Q: What surface does the binder cover? The target is a bacterial YbjN domain-containing protein, and the binder is an 89-residue minibinder.

Target: MSDMDLFDDISNPLDSVEEVLHGNEWVYDRPTDSEIIVQASSQRSHYRMTFLWQEEYGAMQFFCEMDEIIPKKRMDMAGRTLRKINERLWLGHFDLPAEARTPVFRYTCLFRGAQTSGIEHVEDIVEIAMAECERFHNVFALLATAPSLTDDIIDLVMTDHGGAA

Starting binder: DYLTISDILTEVIFLVYKAEDSGDDEEVIEEFEEIVRKYFDEEVVDELKDLFREAIKFRKNGDSDKVTEDLQKLFKKLKKYLKKKRKKQ

The predicted pose of the binder on its target:
């Protein structure tokens, strides 16, 4: 396809990602040229992050999987909750894949027709993703494990997330 | 902080649900007290305990609207008293 020829000179951004991760002493693995996996922990949770290079599209996908599984019976409620969470995000979004039912923060960088300078912000992407996961951790914990839950209770827990400090 | 309020509220929500299955309300109320005593003086703790007792009574009666109302009151008090504590420091 002729559109793919526009990316012949684009270097693999995962080389720069790996350099940043190594320089910041992150625990990571690079199982393929196109995939980097990072394990990170916070006071609240453990996160599995993935950088995936889509060479044919000139795109790098970033995923940050949370350490929660949403019960099938809660998926409709979680969907309504995700809509509200995503309205409050300035970058990226949370997704909830039907098979895994694990909330995941997603962000995709496009290098098509652009310079490759965007990779300089890898550390920012990781920090933003972890911050948003931390910000909404209690909401996902309630969705995953609360014995009983209503939208009103979820809304209450979310009320302070936008500016109480 | 707002994360602190969210953490307290989330733990309290789980305690309200625990109280429904508990035969001993005082045990759950003591757990609630241990959570809030980390942040507030005895006078504030007593006030919050009264709200919590009311909330678990409504939960056992199946009155989820009243439970939500009491949790909203708790949230407002937490926000108010945490701001007062920060100003005195």
């Amino acid at each position: 396809m002729s559109d793919m020829d526009l990316f012949d000179d684009i270097s693999n951004p995962l080389d720069s990602v790996e350099e940043v991760l190594h320089g910041n002493e992150w625990v990571y693995d690079r199982p393929t040229d196109s995939e980097i996996i990072v394990q990170a922990s916070s006071q609240r949770s453990h996160y599995r992050m993935t950088f995936l290079w889509q060479e044919e599209y000139g795109a790098m996908q970033f995923f940050c999987e949370m350490d929660e599984i949403i019960p099938k019976k809660r998926m409709d409620m979680a969907g309504r909750t995700l809509r509200k969470i995503n309205e409050r995000l300035w970058l990226g979004h949370f997704d909830l894949p039907a098979e895994a039912r694990t909330p995941v923060f997603r962000y995709t960088c496009l290098f098509r027709g652009a310079q490759t300078s965007g990779i300089e912000h890898v550390e920012d992407i990781v920090e933003i993703a972890m911050a948003e996961c931390e910000r909404f951790h209690n909401v996902f914990a309630l969705l995953a494990t609360a014995p009983s839950l209503t939208d009103d209770i979820i809304d209450l827990v979310m009320t302070d997330h936008g500016g109480a400090a | 902080d707002y994360l602190t309020i969210s953490d307290i509220l989330t733990e309290v929500i789980f305690l309200v649900y625990k109280a429904e299955d508990s035969g001993d309300d005082e045990e759950v109320i003591e757990e609630f007290e241990e959570i809030v005593r980390k942040y507030f003086d005895e006078e504030v703790v007593d006030e919050l305990k009264d709200l919590f007792r009311e909330a678990i009574k409504f939960r056992k009666n199946g009155d989820s609207d009243k439970v939500t109302e009491d949790l909203q009151k708790l949230f407002k008090k937490l926000k108010k008293y945490l701001k007062k504590k920060r100003k005195k420091q």

A: It covers a largely hydrophobic patch running from the target's N138 to T159, across helices and a connecting loop, with R44 alongside. The binder meets it mainly with helices 1 and 4. All structures and binding outcomes here are computed, not measured.

Q: With the starting design as the reference, would a variant with T10S, L71I and F75Y lose grip on the target?

A: Yes, its predicted grip loosens. The binder's S10 hydrogen-bonds to the target's N138 but loses threonine's contact with L142. I71 settles against the target's I153, and Y75 keeps phenylalanine's contacts with L156 and T159. The missing methyl group at position 10 may matter, but the changes cannot be separated.

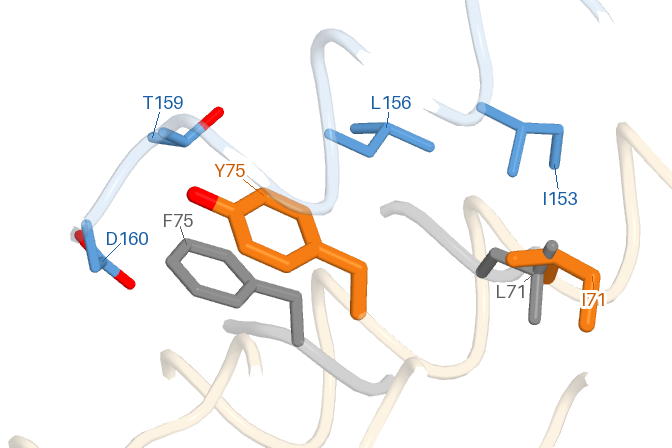
Binder changes F75Y and L71I near the target's I153, L156 and T159, with old side chains gray, new ones orange and target residues blue. These views use one predicted model apiece and draw its polar contacts as dashes; a bond that most other predictions lack is treated as absent in the text.

Q: What verdict would you give F14W with E54K?

A: Favourable; predicted binding goes up, and this becomes the reference. The binder's W14 rests on the target's L142 and A146, as phenylalanine did, while position 54 stays off the interface. The binder shifts, trading several contacts. The larger ring may cover this hydrophobic spot better, though it is not tested alone.

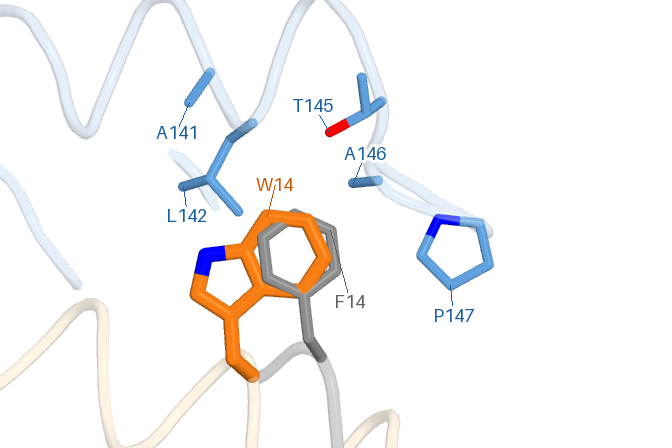
Binder change F14W beside the target's L142, T145 and A146.

Q: Is binding lower or higher after L74I?

A: Lower, in the prediction. Neither side chain at this helix 4 position holds a steady target contact, yet the binder moves: its T10 leaves the target's L142, and its V67 leaves D152 and I153, while other contacts form. Isoleucine's branching near the backbone may alter how the helix sits.

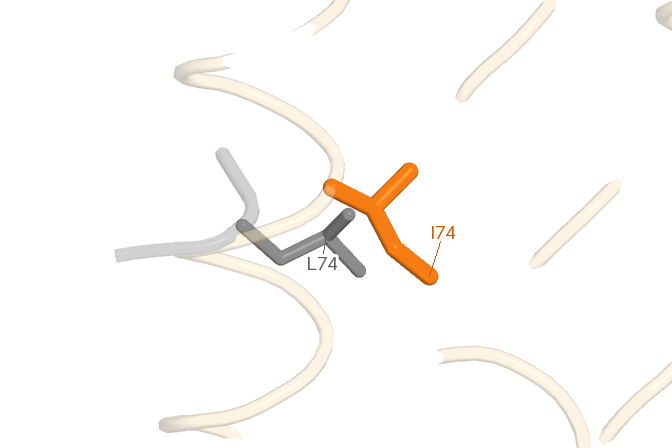
Binder change L74I, with no target residue close enough to draw.

Q: Relative to the reference, is the variant with I5L, F58Y and F75K a tighter or looser binder?

A: Tighter, as modelled, and all three changes carry forward. The binder's K75 keeps phenylalanine's contact with the target's L156, reaches T159 and hydrogen-bonds to the L156 backbone. Lysine suits such a spot, having a greasy stem and a polar tip. L5 touches T159 as isoleucine did, and position 58 stays off the target. The binder also repositions, and no single change can be credited.

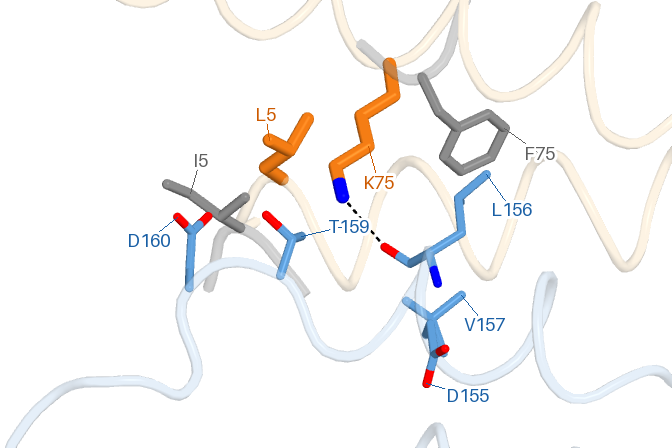
Binder changes F75K and I5L near the target's L156 and T159.

Q: Does binding rise after L9I?

A: Yes, it is predicted to rise, making this the reference. Both side chains lie against the target's L156, but now the binder's L71 also reaches L156 and its S6 gains a hydrogen bond to N138. Isoleucine's shape may seat the neighbouring residues better.

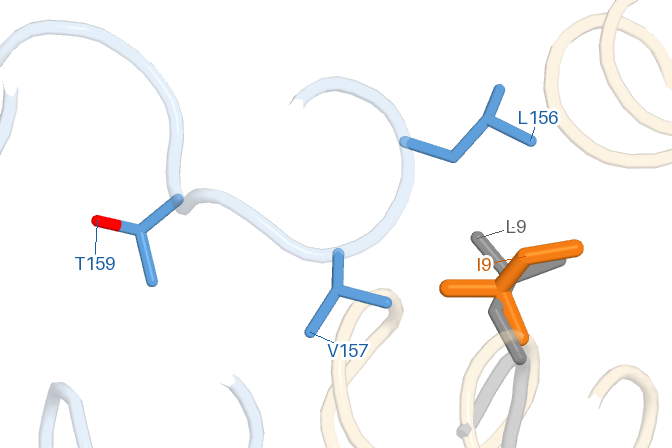
Binder change L9I beside the target's L156, V157 and T159.

Q: Is S64E predicted to improve on the reference?

A: No, it is roughly equal and is not kept. Neither serine nor glutamate at this helix 4 position engages the target steadily, so the new charge has no evident partner.

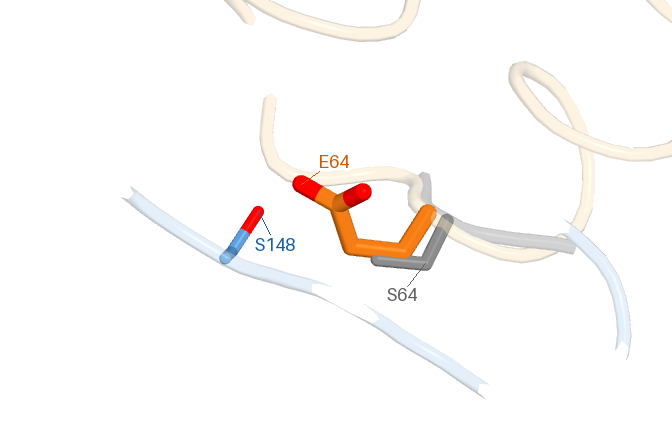
Binder change S64E near the target's S148.

Q: Would E27K with Q72R weaken the binder's grip?

A: No, the expected grip stays the same, as does the reference. The binder's R72 keeps glutamine's contact with the target's L156 and adds a salt bridge to D152, while position 27 is off the interface. An exposed salt bridge may barely repay the cost of displacing water.

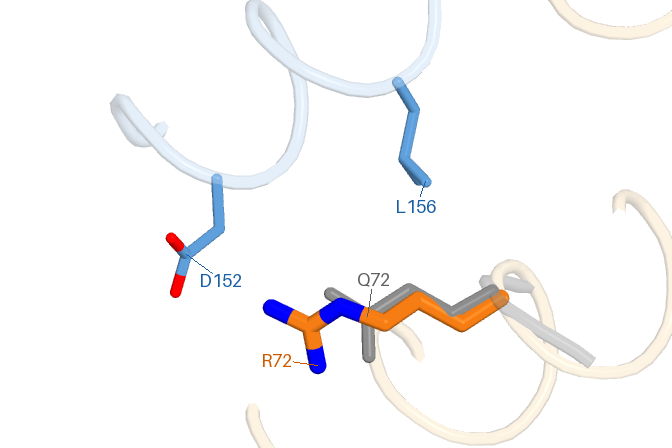
Binder change Q72R beside the target's D152 and L156.

Q: How would you judge Y17W together with Q72R?

A: Unfavourable; computed binding goes down. The binder's Y17 lies on the target's A146 and P147 and hydrogen-bonds to the S148 backbone. Tryptophan spreads onto L142 as well but loses that bond. R72 touches L156 without a salt bridge this time.

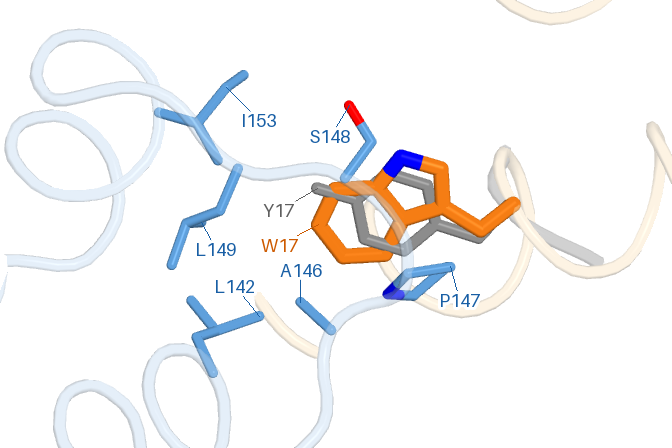
Binder change Y17W near the target's L142, A146, P147 and S148.

Q: Does Y17W alone leave binding lower or higher?

A: Lower, by prediction, so this change is costly by itself. The binder's W17 retains only the contact with the target's P147. Tyrosine's hydroxyl probably anchors the helix to this loop in a way tryptophan's ring nitrogen cannot.

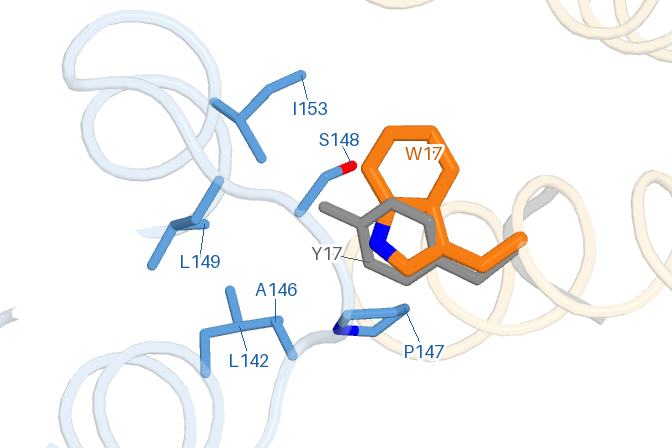
Binder change Y17W beside the target's A146, P147 and S148.

Q: Is the S6F variant tighter or looser than the reference?

A: Looser, as modelled. The binder's S6 hydrogen-bonds to the target's N138 and the V157 backbone. Phenylalanine touches R135, N138, V139 and V157 but forms neither bond, suggesting that a small polar group serves better here than extra bulk.

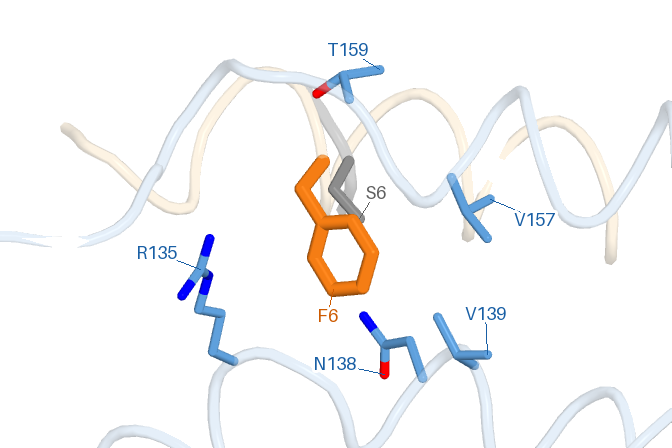
Binder change S6F among the target's R135, N138, V139 and V157.

Q: Does binding rise with I9L, Y17W and T68M?

A: No, predicted binding falls. The binder's M68 extends beyond the target's D152 to I153 and L156, and W17 spreads widely. However, W17 lacks the S148 backbone bond, L9 only grazes L156, and the binder's T10 and R59 lose hydrogen bonds to N138 and S148. Two of these changes are unfavourable in single comparisons, so methionine's own effect is unclear.

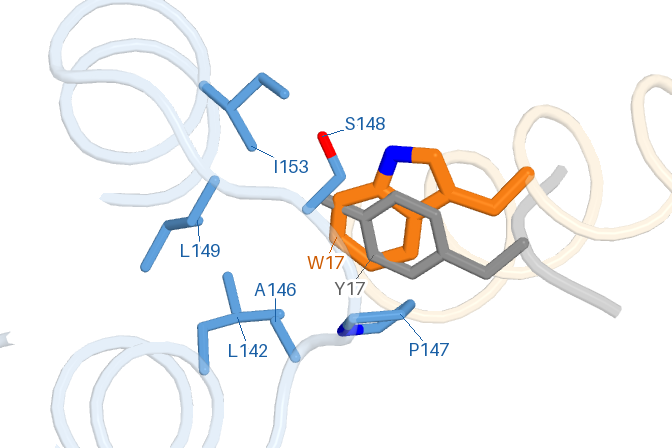
Binder change Y17W near the target's L142, P147, S148 and I153.

Q: Would I13F, W14Y and Y17F together be an improvement?

A: No, they are predicted to be a large step backward. The binder's F13 adds the target's L142 to its I153 contact, and Y14 hydrogen-bonds to T145. But F17 has no hydroxyl for the S148 backbone, and the binder shifts, losing the hydrogen bonds from T10 and R59. The new contacts apparently cannot compensate.

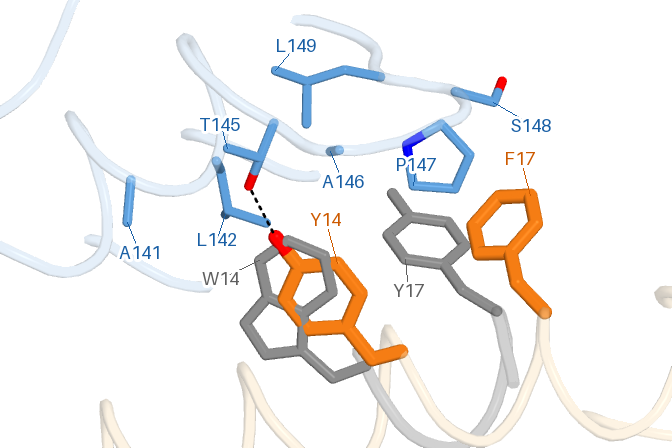
Binder changes W14Y and Y17F near the target's L142, T145, P147 and S148.

Q: Would the binder lose grip with D46G and Q72R?

A: No, its modelled grip is about the same, and neither change is kept. Position 46, in the binder's helix 3, has no steady target contact either way. R72 again pairs with the target's D152 without evident benefit.

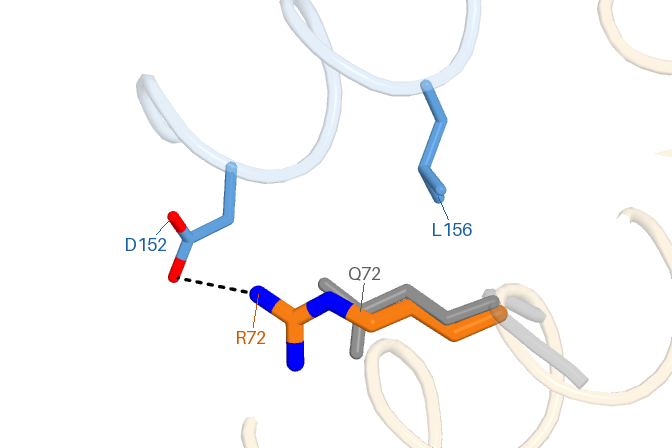
Binder change Q72R next to the target's D152 and L156.

Q: What is the verdict on W14Y with Y17W?

A: Strongly unfavourable; predicted binding drops sharply. The binder's Y14 hydrogen-bonds to the target's T145 and keeps L142 but gives up A146, while W17 touches only P147. This is worse than Y17W alone, suggesting that tryptophan's broad face at position 14 is worth more than the new bond.

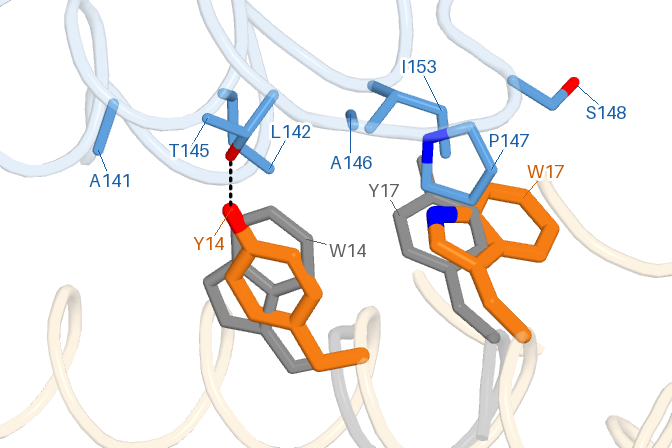
Binder changes Y17W and W14Y near the target's L142, T145, A146 and P147.

Q: Is binding lower or higher after Y2E and K75E?

A: Neither; the prediction is essentially the same, so the reference stands. The binder's position 2 has no steady contact before or after. E75 loses lysine's bond to the target's L156 backbone but lies against L156 and T159. That bond and the positive charge therefore seem dispensable.

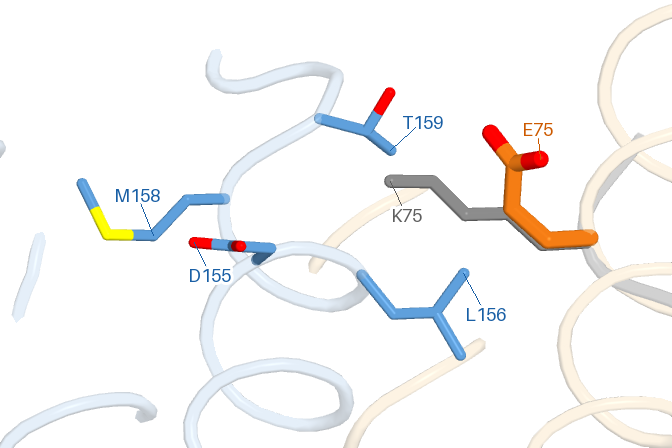
Binder change K75E near the target's D155, L156 and T159.

Q: Is the variant with Y17S, T68P and Q72F tighter or looser?

A: Much looser, as computed. The binder's S17 touches the target's P147 but loses A146 and the S148 backbone bond. P68 and F72 keep their predecessors' contacts with D152 and L156, though proline may distort helix 4. The binder shifts, and its S6 loses the bond to V157.

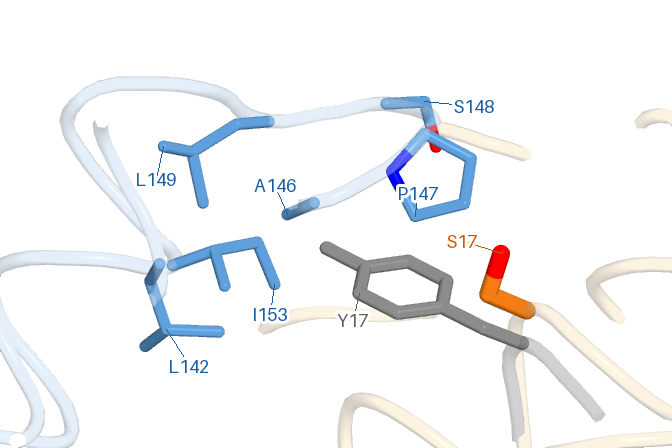
Binder change Y17S beside the target's A146, P147 and S148.

Q: Does binding rise after D7M, W14F and R59V?

A: No, it is predicted to fall steeply. The binder's M7 merely touches the target's R44, where aspartate made a salt bridge and also bonded to N138. V59 loses arginine's bond to S148, and Y17 loses its own. F14 keeps tryptophan's contacts and adds A141, so the polar losses are a plausible cause, though none is isolated.

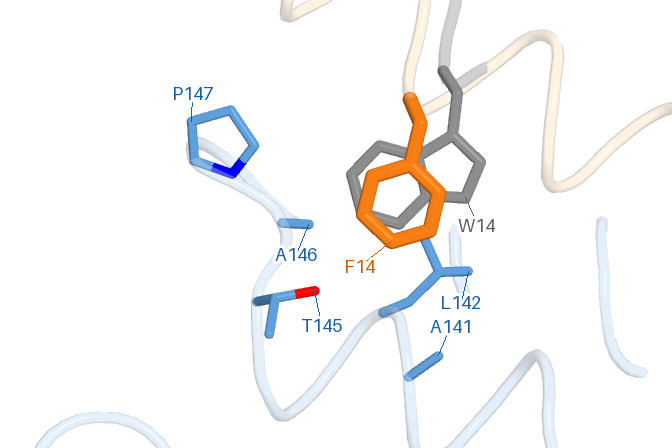
Binder change W14F near the target's A141, L142, T145 and A146.

Q: Which design comes out best overall?

A: The reference established by L9I, which also carries I5L, F14W, E54K, F58Y and F75K. It is predicted to bind far better than the start, with a confidently modelled interface.

Final binder: DYLTLSDIITEVIWLVYKAEDSGDDEEVIEEFEEIVRKYFDEEVVDELKDLFRKAIKYRKNGDSDKVTEDLQKLKKKLKKYLKKKRKKQ

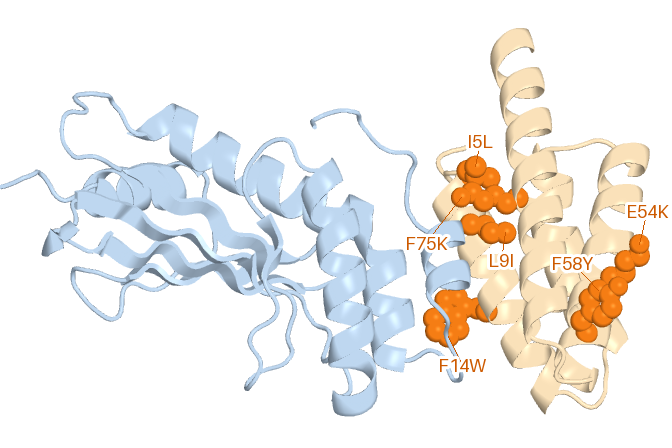
The final complex, with the target pale blue, the binder pale orange and side chains that differ from the start as orange spheres.

Q: What does this target want from a binder?

A: The predictions favour a hydrophobic centre with polar anchors at either end. In the centre, binder position 14 appears to suit tryptophan, over the target's L142, T145 and A146. Isoleucine at 13 meets I153, and isoleucine beats leucine at 9, joining the binder's L71 against L156. At one end, the binder's S6, D7 and T10 hydrogen-bond to the target's N138, with D7 also pairing with R44. At the other, the binder's Y17 and R59 hold S148.

Binder positions 64, 72 and 75 tolerate the charge changes tried. The predictions argue against replacing Y17, putting a bulky ring at 6 or swapping L74 for isoleucine, and more broadly against trading the anchoring hydrogen bonds for extra hydrophobic contact.